Substitutions in a minibinder against a DUF2384 protein

The target is a DUF2384 domain-containing protein from Pseudomonadota, possibly just one domain of it.

Target sequence: MTVSAGVYAYITEQRELLARLERFAGTSEYRFLLAAIEPMAVENPEPWLSEWLIHPAPGLGGLPIDAVALPGGVDRVQQHLLWMTTFVVS

Its site is largely helical, with aromatic and aliphatic side chains bordered by a few polar groups. All structures here are computed, as is every judgment of whether binding rises, falls or holds; nothing is measured.

The 88-residue starting binder: STKKEEIIKIVKSTIKKILETDDEEEAKKILEEGAEDVKEVADEALAEGGEEEEEEGEEIEAIEMYRRFDENREDLVWFVLRAKKSKS

Folding the sequences together gives this model.
């Protein structure tokens, strides 16, 4: 059985995305963003934030994990995250 | 009440309606209606903003809130729905 080139490309892309997430998770910038969601009291905040970081956010122009790599990007992503949090914390 | 307060009210009402539906297409319609209502208030703020400095500042804030809501409405819906599910 042969796996198509399209499937291999997709898998490769996902592996690279997860590797970038892993590297970011070891940074103080990640902890800075993690602190922003503490008021939401989600049950598993690190998996939750990790999933958000790799989900397209059109308001940030794409994936938050890509946005944090730009100059000033961590602050921009944090402000976006804080703004959205205000609608969840009642 | 100010134009800024009207926009906040519309945004919160729009989000409440989205939280009551499980259908993505219905949520998009609710967002479109909310965005049009906010745009109408923002347009009114622009038409009025040239007369007084204090009101002009509030109407600039209303325009900025409209822009932020309009540009980020899909992000906001996903975020709110996911956060609510994570608490149950």

Binder helix 3 supplies most of the initial interface. Its F79 lies among target M40, W48, L81, M84, T85 and V88, its L76 meets target W83, M84 and F87, and its D75 hydrogen-bonds to target H80 and the G59 backbone. From helix 1, V11 and I15 reach target F87. Each variant is made from the best design so far, called the baseline.

1. For L76N+A83L, the prediction is much weaker binding than the baseline. No reliable pose emerges. Binder A83 originally touches target V88, while L76 sits in a hydrophobic patch where a polar amide would plausibly be costly. The pair alone cannot assign blame.

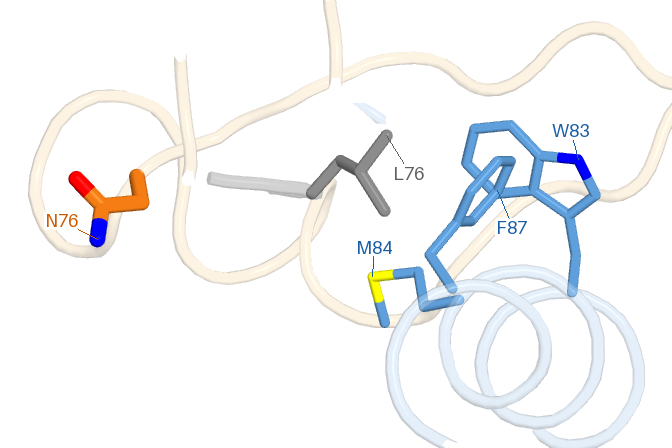
L76N overlaid on the earlier pose, with the old side chain gray, the new one orange and target W83, M84 and F87 blue. Here and below, any dashes link polar atoms that lie close in one sampled model; only those that persist from model to model count as bonds in the text.

2. Once F79N+K87H is introduced, the modelled interaction weakens sharply. The binder cannot be placed with confidence. Asparagine presumably cannot fill the hydrophobic pocket that holds binder F79, though losing the hydrogen bond from K87 to the target M40 backbone could also matter.

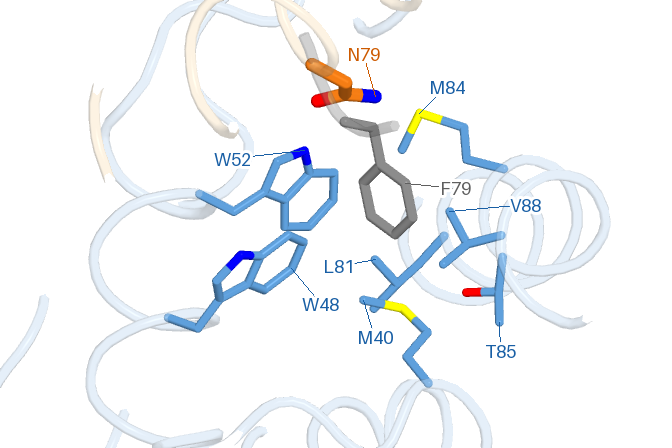
F79N overlaid on the earlier pose, among target M40, W48, M84 and V88.

3. Against the baseline, I15V+R68M greatly lowers predicted affinity. Valine shortens the binder's reach toward target F87, and methionine removes a positive charge beside the target W83 ring. Either might hurt, but there is no dependable pose to inspect.

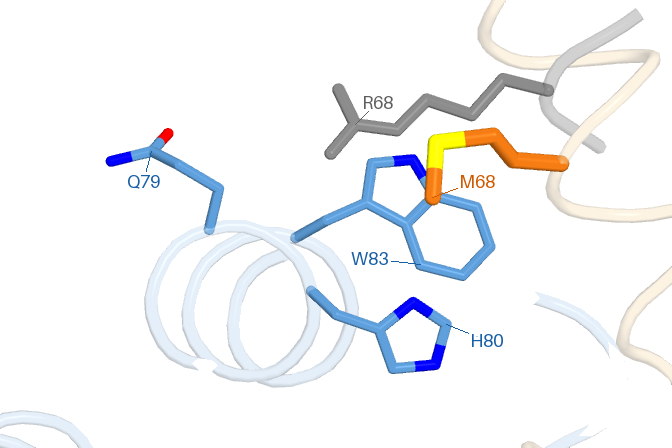
R68M beside target Q79, H80 and W83.

4. E71L+N72Q+F79Y is expected to impair binding severely. The binder's placement becomes uncertain. In the baseline, E71 only grazes target G59 and N72 rests against target H80 and W83. Adding a hydroxyl in the nonpolar surroundings of binder F79 is a reasonable suspect, but is not tested alone.

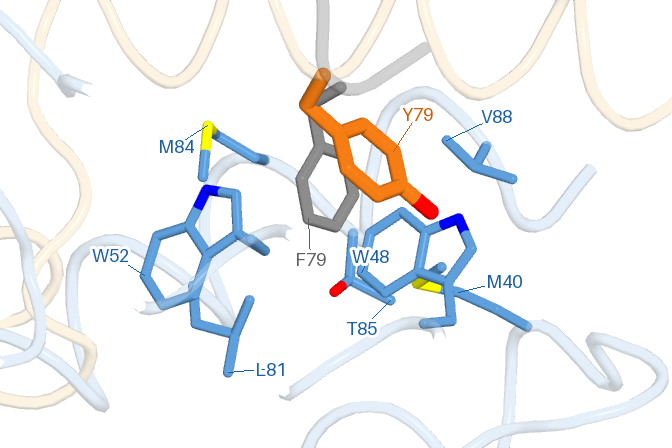
F79Y overlaid on the earlier pose, among target M40, W48, M84 and V88.

5. V11I+S86L yields a binder predicted to be tighter, and it becomes the baseline. I11 keeps the contact with target F87. Where serine touched target V42, L86 spreads across target I37, M40, A41, P45 and W48, and its backbone hydrogen bond shifts from target E43 to V42. Binder E74 also picks up target P58. Extra hydrophobic burial is a likely explanation, to which both substitutions may contribute.

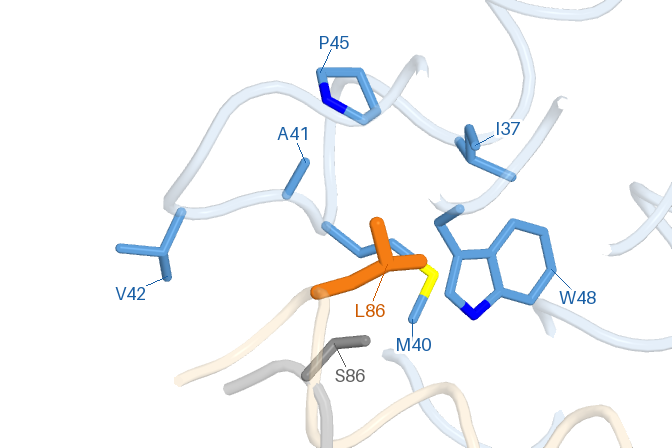
S86L with target I37, M40, A41, V42, P45 and W48.

6. For W78Y+A83L, computed binding improves, and both substitutions carry forward. Y78 stays against target W52 and H55 but gives up tryptophan's contacts with target W48 and E51 and its hydrogen bond to H55. L83 settles onto target M40 and V88, which alanine only brushed, and binder K12 gains target F87. Better filling may outweigh the losses. Tolerance of L83 here also points toward L76N as the trouble in variant 1.

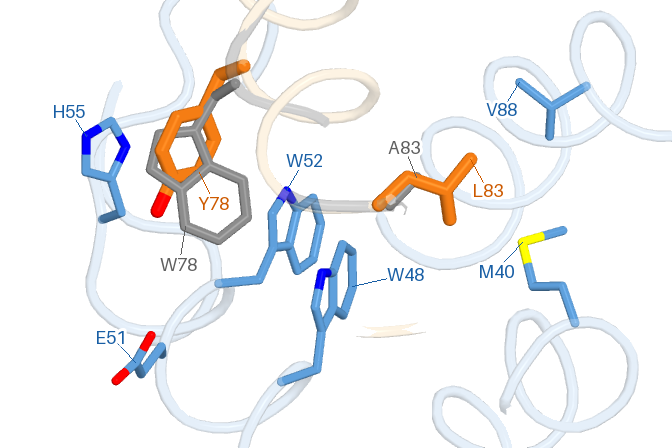
W78Y+A83L with target M40, W48, W52, H55 and V88.

7. With F69M+E74F+R82K in place, the predicted interaction becomes far weaker. No convincing pose remains. Baseline R82 forms a salt bridge with target E51 and hydrogen-bonds to target W48, an arrangement lysine may not reproduce. However, the binder also changes at E74, against target P58, and F69, near target W83, so the cause is unresolved.

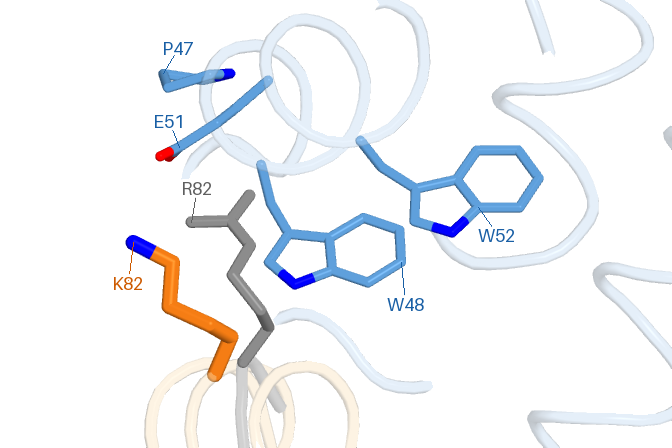
R82K beside target P47, W48, E51 and W52.

8. Relative to the baseline, I15V+L86S cuts expected affinity steeply. V15 keeps target V88 but loses F87. S86 merely skims target W48, surrendering leucine's contacts with target M40, A41 and P45 and the backbone hydrogen bond to V42. Both substitutions remove nonpolar contact, which likely explains the drop.

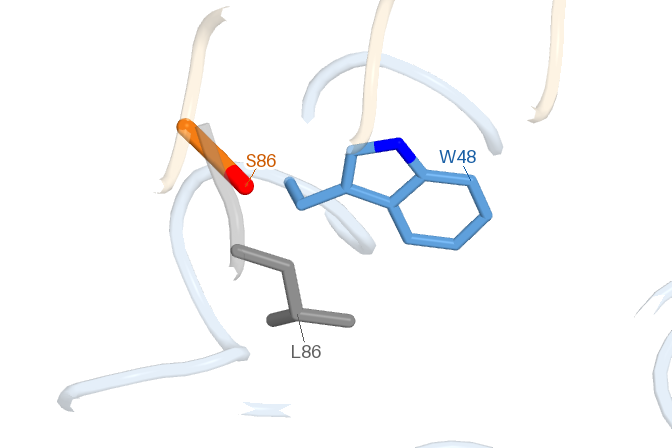
L86S near target W48, with the old binder overlaid on the new pose.

9. R82L+S88Q is predicted to improve binding, and is kept. L82 forfeits the salt bridge and hydrogen bonds of arginine, yet lies against target W48, E51 and now W52. Q88 makes no lasting contact, where serine grazed target V42. I infer that the target's tryptophans suit a compact hydrophobic neighbour, although R82L is not isolated.

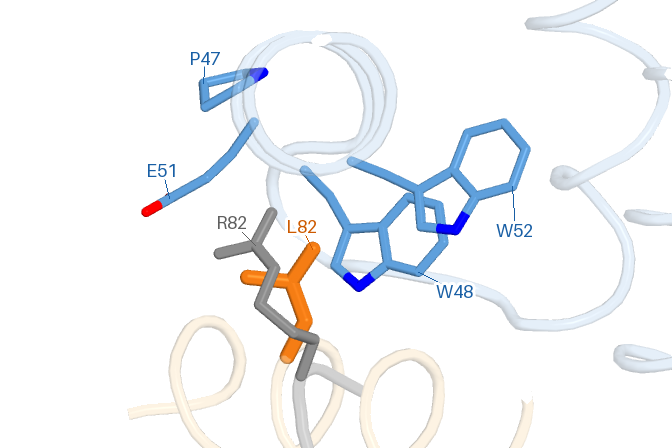
R82L beside target P47, W48, E51 and W52.

10. K29A+F69L+K87R gives a tighter binder in the model and becomes the baseline. Binder position 29 has no stable target contact before or after, and position 69 remains marginal to target W83. R87 just reaches target M40, V42 and V88, where lysine had no steady partner. These contacts do not explain the gain.

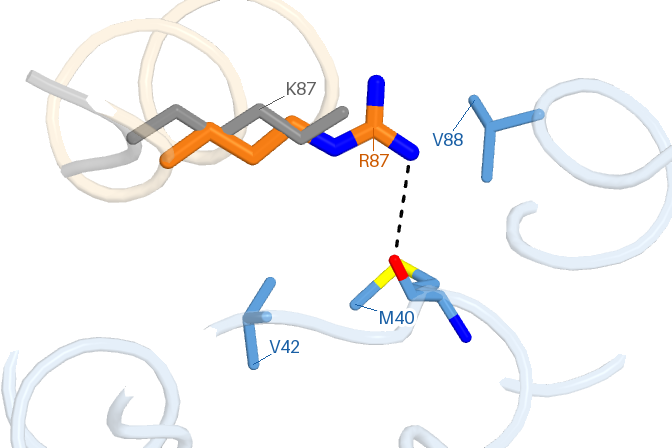
K87R near target M40, V42 and V88.

11. For N72Y+L76F, the computed verdict is much weaker binding. Y72 adds target G59 to its contacts with H80 and W83, and F76 adds target W83 to M84 and F87. Meanwhile binder F79 loses target V88, so the larger rings may be disturbing how the helix sits.

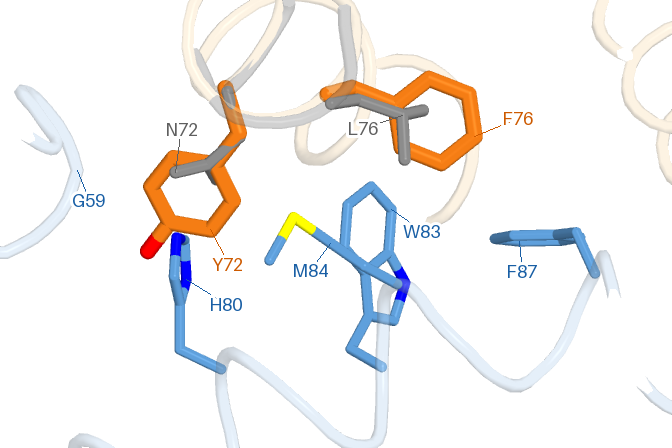
N72Y+L76F with target G59, H80, W83, M84 and F87.

12. Once R68N+N72Y+L86S is introduced, the modelled interaction weakens drastically. The complex has no trustworthy pose. Binder R68 and N72 both lay against target W83, and L86 covered target W48. N72Y and L86S each appeared in an earlier large loss, which casts suspicion on both without separating them.

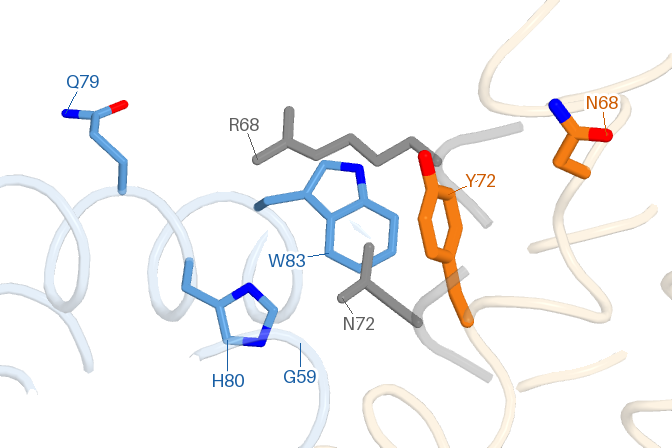
N72Y+R68N overlaid on the earlier pose, with target G59, Q79, H80 and W83.

13. I8T+R68N leaves predicted affinity about level with the baseline, and is not adopted. Binder position 8 has no persistent contact either way, and N68 touches target W83 as arginine did. A positive charge there appears dispensable.

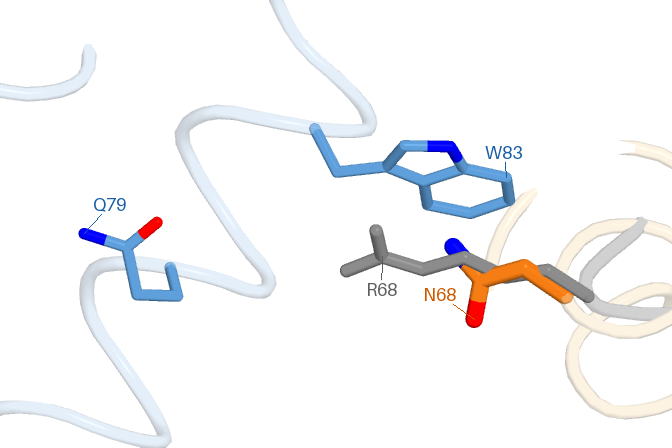
R68N beside target Q79 and W83.

14. R68N+L76F is expected to damage binding badly. N68 still meets target W83, while F76 contacts target W83 as well as M84 and F87. Since R68N was tolerated in variant 13, L76F is the likely cause, consistent with variant 11. The contacts show no obvious defect, but the ring may fit this patch less comfortably than leucine.

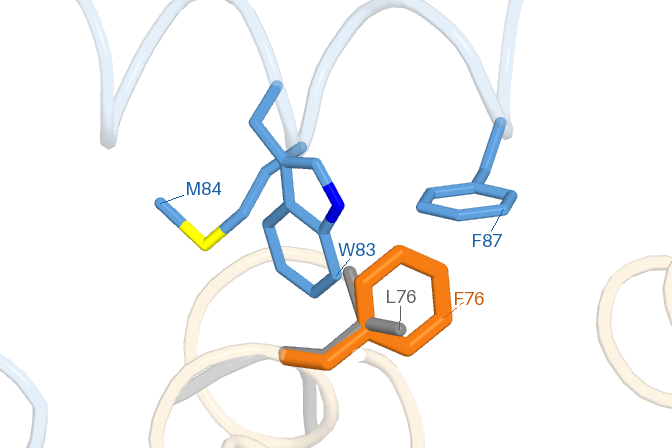
L76F against target W83, M84 and F87.

15. I11Q+R87W yields a binder expected to be looser. W87 lies across target M40, A41, V42, P45 and W48, well beyond arginine's light touch. Q11 still meets target F87, but binder K12 loses it. A polar amide against that ring may cost more than tryptophan returns, or the tryptophan may itself be unfavorable.

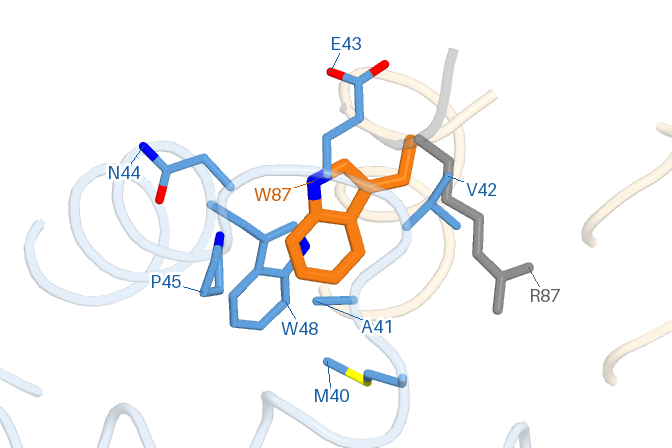
R87W with target M40, A41, V42, P45 and W48.

16. For E74L+L76I, binding is predicted to fall far below the baseline. No pose is well defined. Isoleucine branches nearer the backbone than leucine and may fit poorly against target M84 and F87, though replacing binder E74 beside target P58 could contribute.

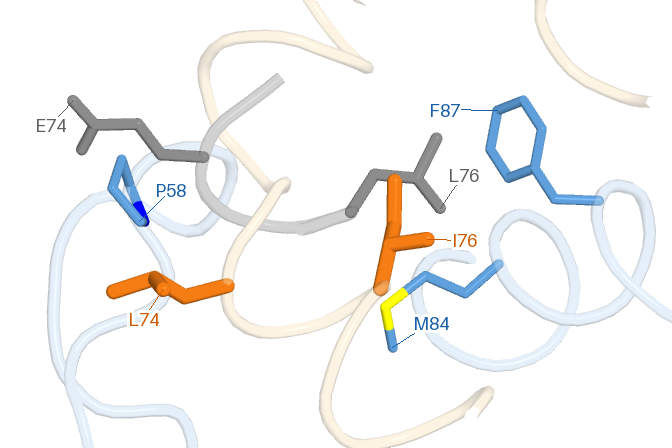
L76I+E74L with target P58, M84 and F87.

The best design overall is variant 10, carrying V11I+K29A+F69L+W78Y+R82L+A83L+S86L+K87R+S88Q. It is predicted to bind far better than the start, with a confidently modelled interface.

Final sequence: STKKEEIIKIIKSTIKKILETDDEEEAKAILEEGAEDVKEVADEALAEGGEEEEEEGEEIEAIEMYRRLDENREDLVYFVLLLKKLRQ

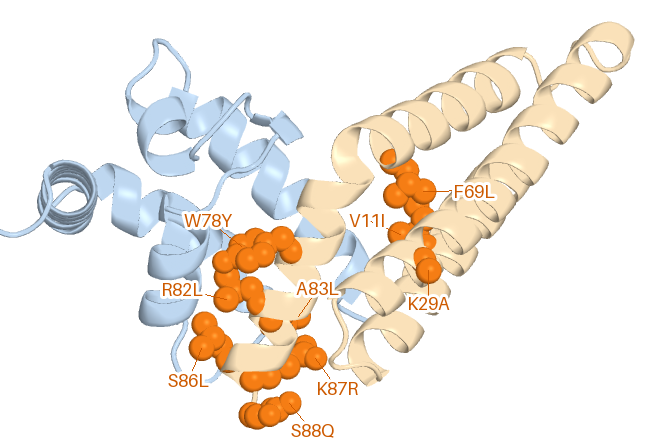
The final complex, with the target pale blue, the binder pale orange and side chains that differ from the start as orange spheres.

The predictions favor a binder helix with a closely fitted hydrophobic face. Binder L76 rests on target M84 and F87, and F79 sits among target M40, W48, M84, T85 and V88. Every variant replacing either fares far worse, though always alongside other substitutions. Leucines at binder positions 82, 83 and 86 extend that face over target W48, W52, M40 and V88, with Y78 against target W52 and H55. On helix 1, isoleucines at 11 and 15 join K12 around target F87.

At the polar edge, the favored design keeps binder N72 by target H80 and W83, E74 by target P58, and the untested D75 hydrogen-bonded to target G59 and H80. Binder position 68 accepts arginine or asparagine. The predictions argue against polar or shortened side chains on the hydrophobic face, and against extra bulk at binder positions 72 and 76, where touching more of the target does not bring better computed binding.